We start with a 63-residue minibinder that lays its first and third helices against a GNAT family acetyltransferase from Acidithiobacillus. All structures here are predictions, and the outcomes are computed from them rather than measured.

The target: MTTRSQGKDIKMAHSKSLYSFRMAQKAEMIALCALINSVYRGDAAKDGWTTEADLLGGQRCDVAMLEKLSDKPDSGFLVATKEDEIIACCHVQLATATVAECGMLSVTPAWQNQGIAKALLRTAEQYSRETWQATRMRLWIIKQRPELAEYYQRRGYRLTGATLPFPDDVRYGIPRVNGLYLLALEKVIAPAA

The starting binder: MKEITEADVIEVMQYHKSSNPEEYLALVVEKYGDLSEEEIEKAYDIIERLLDIIEEILKGGNQ

Folding the sequences together gives this model.
């Protein structure tokens, strides 16, 4: 639990579904780490789509990383739960005075393709708008995963043209392909002030 | 007098492959000049945050 993370439960407009949303507690970082790592390696549908395991070797998050992110001001993990079990999560943080950022969007394989990722993303946007008065939400994707760009574009995100490099340090990963870099997508989530 | 923004820092970082925040800071100062000590500290904080974002994406996966 962060010193500033005292989020309240966030209700979705369609909360009659089988799941609900809230901010994660610090005690839950082990469960979040397991979920995130399972998605990084969990490619149960082998239908020819590229995964991160196809692009990078050897990388996994750890509990210390998640605790650090949860302890930062204006940073925390949003979770979806069903019967007290965490089934999806994402990281949300304030990147600039008006831009929030979403990352590590993960849905347990058993619950994929049921609209949970879409609902969690909308909840992150609402949380950021309400908590930080953010007017835009940003996320970054690996260029070599165009299916992610298409997914987010269907959710109202647009490529901004901003890129970030893959760092030249093996602690960030061992590339399996050439030319890795990150692309930014953004969505307007509230009017500018 | 320049007020440094995240966009200014990204403009520098996207063309230079590094993992060293001090190297990026030197490039920012060289490109923009006329930065106060306050703006230099701000640029450094932005650089570190962007490197953390890269680590989050690469270690935690995307989606």
């Amino acid at each position: 639990m962060t010193t500033r993370s005292q989020g309240k439960d966030i209700k979705m407009a369609h909360s009659k579904s089988l799941y609900s949303f809230r901010m994660a507690q610090k005690a839950e970082m082990i469960a979040l780490c397991a979920l995130i790592n399972s998605v990084y390696r969990g490619d149960a549908a082998k239908d020819g789509w590229t995964t991160e395991a196809d692009l990078l070797g050897g990388q996994r998050c750890d509990v210390a990383m998640l605790e650090k992110l949860s302890d930062k001001p204006d940073s925390g993990f949003l979770v979806a739960t069903k019967e007290d079990e965490i089934i999806a999560c994402c990281h949300v943080q304030l990147a600039t005075a008006t831009v929030a950022e979403c990352g590590m969007l993960s849905v347990t394989p058993a619950w994929q393709n049921q609209g949970i990722a879409k609902a969690l993303l909308r909840t992150a946007e609402q949380y950021s708008r309400e908590t930080w008065q953010a007017t835009r939400m940003r996320l970054w994707i690996i260029k070599q995963r165009p299916e992610l760009a298409e997914y987010y574009q269907r959710r109202g995100y647009r490529l901004t043209g901003a890129t970030l490099p893959f760092p030249d340090d093996v602690r960030y990963g061992i590339p399996r392909v050439n030319g890795l870099y990150l692309l930014a997508l953004e969505k307007v989530i509230a009017p500018a002030a | 007098m320049k007020e440094i923004t995240e966009a200014d820092v990204i403009e520098v970082m996207q063309y230079h492959k590094s993992s060293n925040p001090e190297e990026y800071l030197a490039l920012v100062v060289e490109k923009y000049g006329d930065l106060s000590e306050e703006e230099i500290e701000k640029a450094y904080d932005i650089i570190e945050r962007l490197l953390d974002i890269i680590e989050e994406i690469l270690k935690g996966g995307n989606q």

On the binder's first helix, Glu6 forms a salt bridge with target Arg138. Along the third, Arg49 meets target Ala95, while Ile53, Ile54, Ile57 and Leu58 cover a hydrophobic surface that includes target Trp140, Leu164 and Phe166. The binder's tail reaches target Leu105 and Arg145. We compare each candidate with the best design so far, the reference.

Take N62Q, in the tail. There is reason to expect that it makes binding neither stronger nor weaker. Asn62 has a backbone hydrogen bond to target Glu52; Gln62 instead bonds with target Tyr40, Trp140 and Arg145. The new partners bring no clear advantage, so we keep the starting design.

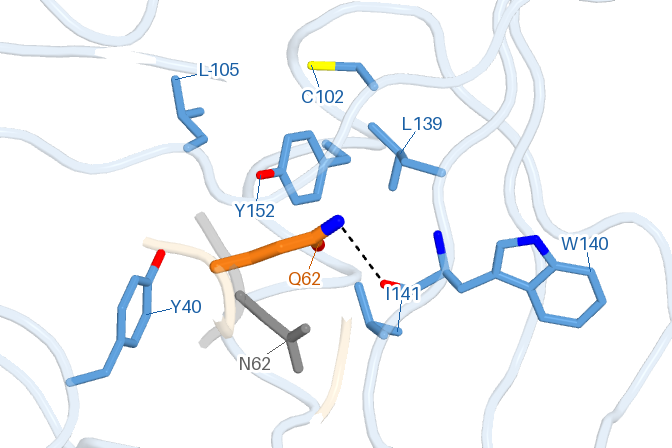
N62Q, with the old side chain gray, the new one orange, and target residues including Tyr40, Trp140 and Ile141 blue. Only one of the repeated predictions is pictured each time, with dashes for its possible hydrogen bonds; the description keeps to bonds found in a majority of the models.

Relative to the reference, E55Q seems to leave predicted complex formation unaffected. Binder Glu55 rests against target Tyr172, and the neutral glutamine keeps that contact while adding target Met65. The charge looks dispensable, but the reference stays.

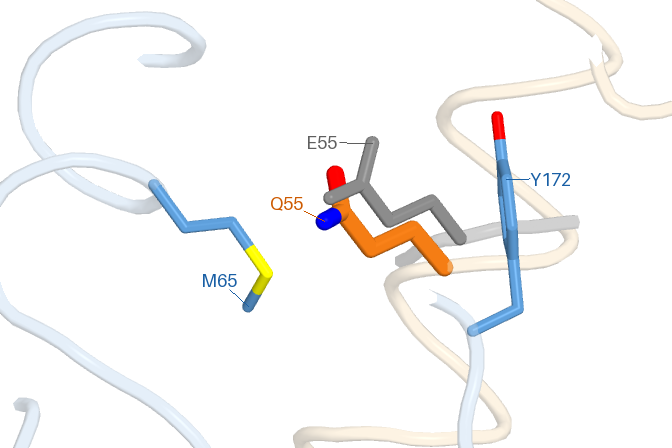
E55Q beside target Met65 and Tyr172.

With E6K and I54S, the binder is predicted to bind far less avidly. No reliable pose emerges, so we reason from the old contacts. Lysine would face target Arg138 with a like charge, and serine would withdraw hydrophobic bulk from target Leu164, Pro167 and Leu182. Either could be responsible.

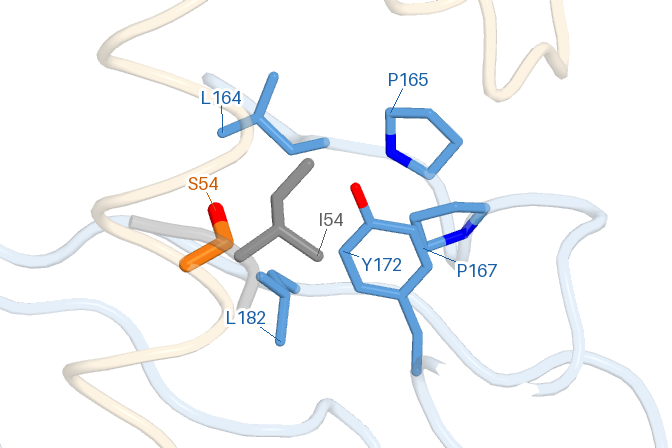
I54S laid onto the reference pose, near target Leu164, Pro167 and Leu182.

We flag R49W for a possible loss of predicted affinity. Binder Arg49 hydrogen-bonds to the backbone of target Ala95, which a rigid indole may be unable to do. That remains a guess, because this candidate cannot be placed with confidence.

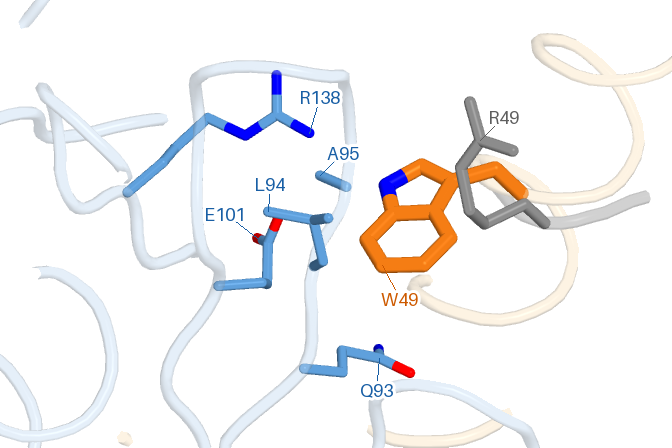
R49W near target Gln93, Ala95 and Glu101.

It would seem that D52F leaves computed affinity higher. Binder Asp52 only grazes target Lys68 and Lys72, whereas phenylalanine settles against target Met65, Leu69 and Met104, plausibly burying a greasy patch that suits a carboxylate poorly. The pose also shifts, and binder Arg49 gains a salt bridge to target Glu101. This becomes our reference.

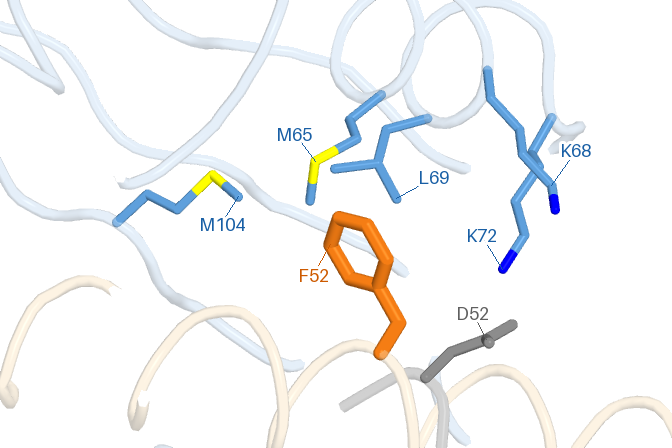
D52F among target Met65, Lys68, Leu69 and Met104.

Now Y15K, E55Q and G60T together: we have reason to expect stronger binding. Binder position 15 has no lasting target contact before or after, and Gln55 again adds target Met65. Where Gly60 only skims the surface, threonine offers a side chain to target Ile36 and Cys61. That is a tempting explanation, since E55Q was neutral earlier, but no candidate isolates it. We carry all three forward.

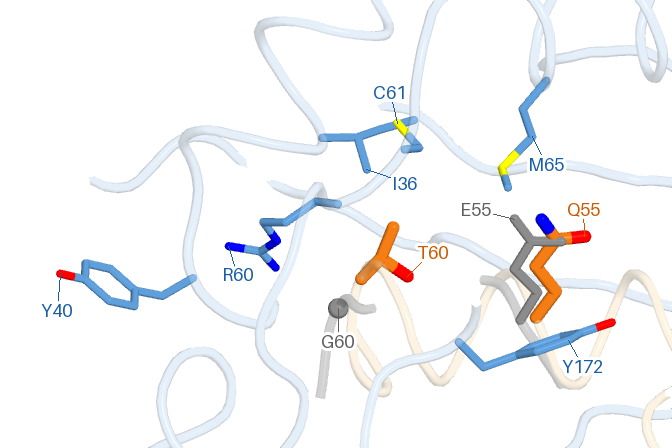
G60T and E55Q with target Ile36, Cys61, Met65 and Tyr172.

Against this reference, Q14M with E56Q seems to leave modelled complex formation unchanged. Binder position 14 trades hydrogen bonds to target Thr163 for packing along Thr163, Leu164 and Pro165. Gln56 keeps target Met104 and adds Met65, while binder Ile10 loses target Trp140. Gains and losses may cancel, and we adopt neither mutation.

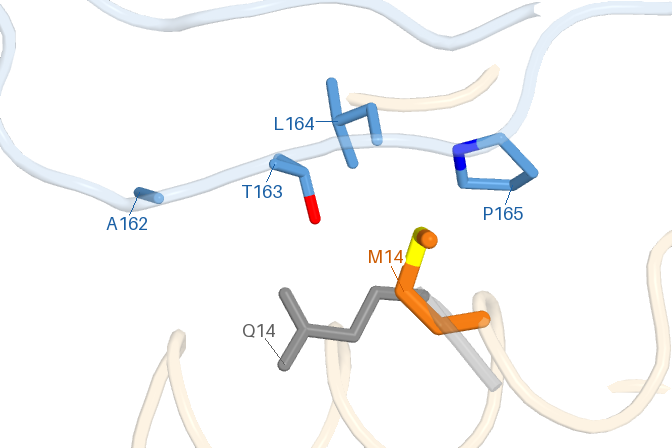
Q14M alongside target Thr163, Leu164 and Pro165.

With Q63N, the binder may well bind less avidly, the prediction says. Gln63 lies against target Leu105, its backbone bonded to target Tyr152; the shorter asparagine meets target Gly103 instead. Binder Asn62 also loses its contacts with target Trp140, Ile141 and Arg145, suggesting a loosened tail. The reference holds.

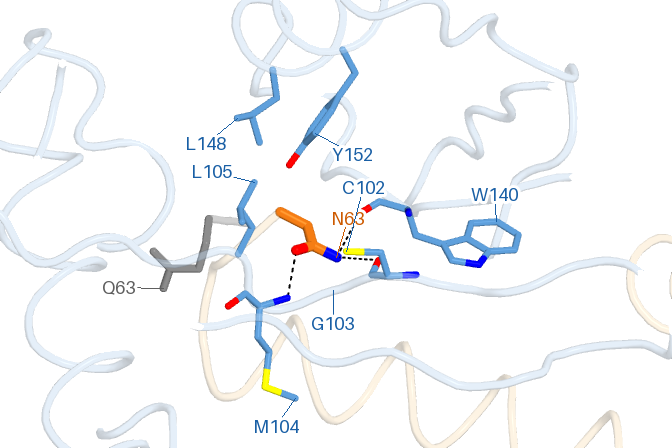
Q63N near target Gly103, Leu105 and Tyr152.

The flag on R49M is a large predicted affinity loss. In the reference, Arg49 both hydrogen-bonds to target Ala95 and pairs with target Glu101. Methionine is long and flexible but offers neither a donor nor a charge, and no dependable pose results. Together with the tryptophan result, this suggests that arginine's polar head matters.

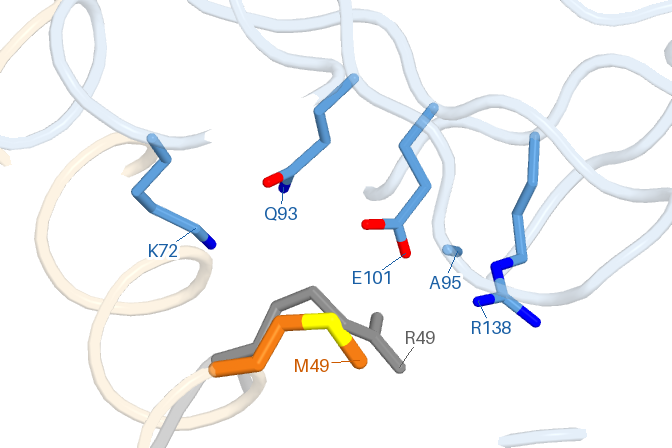
R49M laid onto the reference pose, near target Gln93, Ala95 and Glu101.

L50M would seem to leave predicted affinity lower. Both side chains touch target Leu164, but elsewhere binder Ile57 loses target Phe166, and binder Lys59 loses target Met65. Perhaps branched leucine seats the helix better. We keep it.

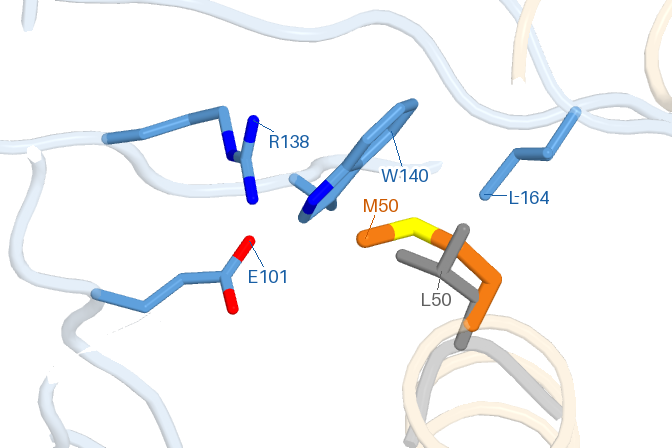
L50M beside target Trp140 and Leu164.

We can expect E56Y to make binding neither stronger nor weaker. Tyrosine contacts target Met104, as glutamate does. Binder Leu50 and Ile54 gain packing while Ile57 and Asn62 lose some, apparently an even trade. Glu56 stays.

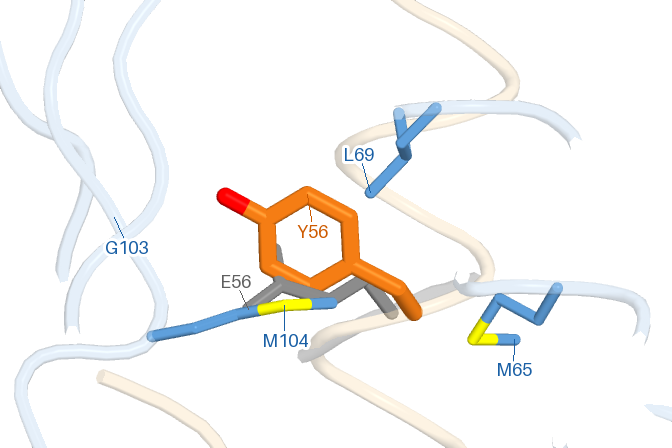
E56Y near target Met65, Leu69 and Met104.

Relative to the reference, L51V appears not to affect computed complex formation. Neither side chain steadily touches the target, which probably explains the tolerance, and we retain leucine. Notice that binder Ile57 loses target Phe166 here too, so that loss alone is unlikely to explain L50M.

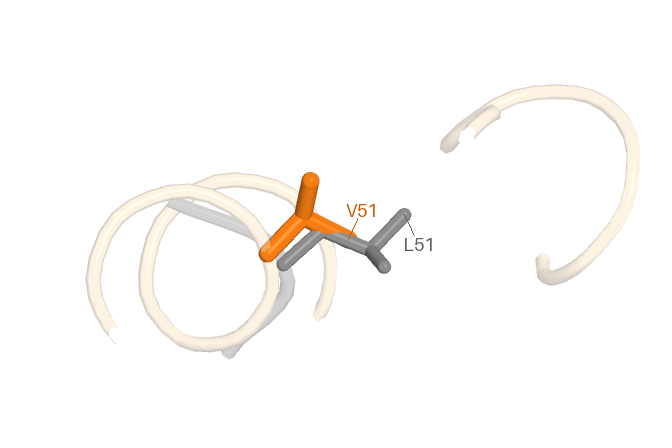
L51V, with no target residue close enough to be drawn.

With E6D, S18A and L50S, the binder is expected to bind much less avidly, and its placement becomes uncertain. Aspartate shortens the side chain reaching for target Arg138, and serine removes leucine's hydrophobic cover for target Leu164. Binder Ser18 merely brushes target Pro167, making it a less likely culprit, but we cannot separate the three.

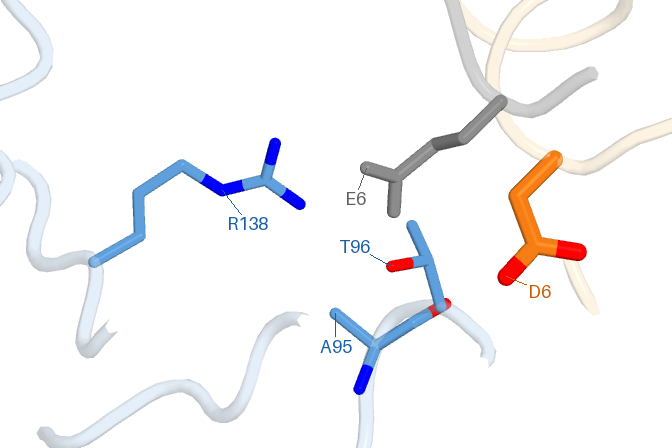
E6D near target Ala95, Thr96 and Arg138.

We flag N20S with Q63N for a possible gain in predicted affinity. This time Asn63 exchanges glutamine's contacts for hydrogen bonds to target Ser106 and the Ile36 backbone, and lies against target Val39. Recall that Q63N alone fared worse against the same reference. Serine may help the tail settle differently, but binder position 20 has no steady target contact either way, so the contacts do not tell us how. The pair enters the reference.

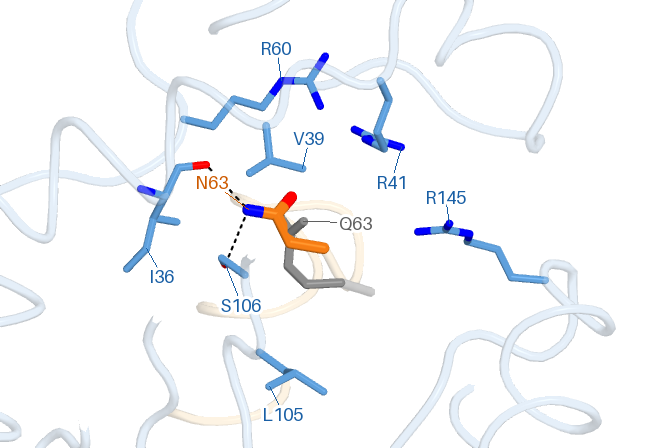
Q63N among target Ile36, Val39 and Ser106.

It would seem that K59Y leaves modelled affinity far lower. Binder Lys59 forms a salt bridge with target Asp62 and leans on target Arg60 and Met65. Tyrosine touches target Gln59, Cys61 and Met65 but cannot supply the charge, and binder Asn63 loses its bond to target Ser106. Those polar losses probably outweigh the packing, and lysine stays.

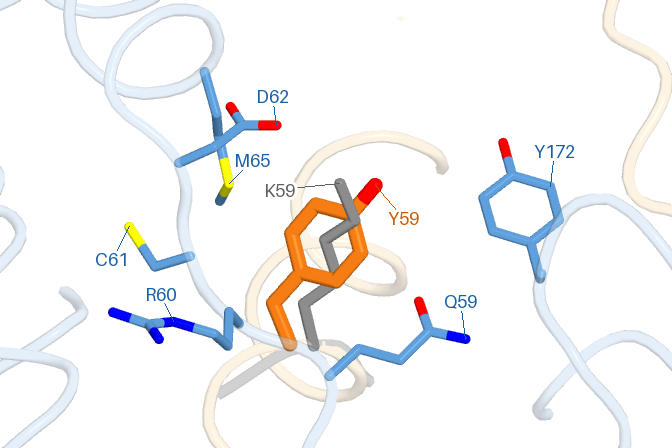
K59Y beside target Arg60, Asp62 and Met65.

Our best design therefore carries Y15K, N20S, D52F, E55Q, G60T and Q63N. It is predicted to bind far better than the start, with a confidently modelled interface.

Its sequence: MKEITEADVIEVMQKHKSSSPEEYLALVVEKYGDLSEEEIEKAYDIIERLLFIIQEILKTGNN

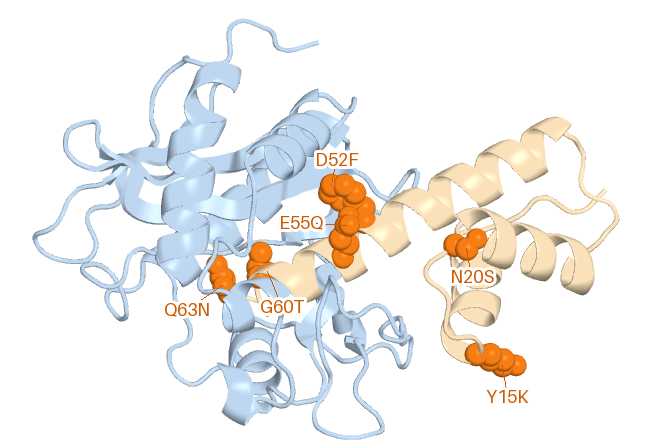
The whole final complex, target pale blue and binder pale orange, with side chains that differ from the start as orange spheres.

So what does this target want? The predictions favor a hydrophobic face on the binder's third helix: Leu50, Ile53, Ile54, Ile57 and Leu58 over the target surface around Trp140, Leu164 and Phe166, plus Phe52 against target Met65 and Leu69. Around that face they favor complementary charges, with binder Glu6, Arg49 and Lys59 meeting target Arg138, Glu101 and Asp62 respectively. In the tail they favor hydrogen-bonding amides, though Asn63 helps only in the company of Ser20.

Binder positions 51, 55, 56 and 62 tolerate the substitutions tried. The predictions argue against replacing Arg49 or Lys59 with uncharged bulk, against methionine for Leu50 and, less certainly because the mutations came in groups, against disturbing Glu6 or putting serine into the hydrophobic face.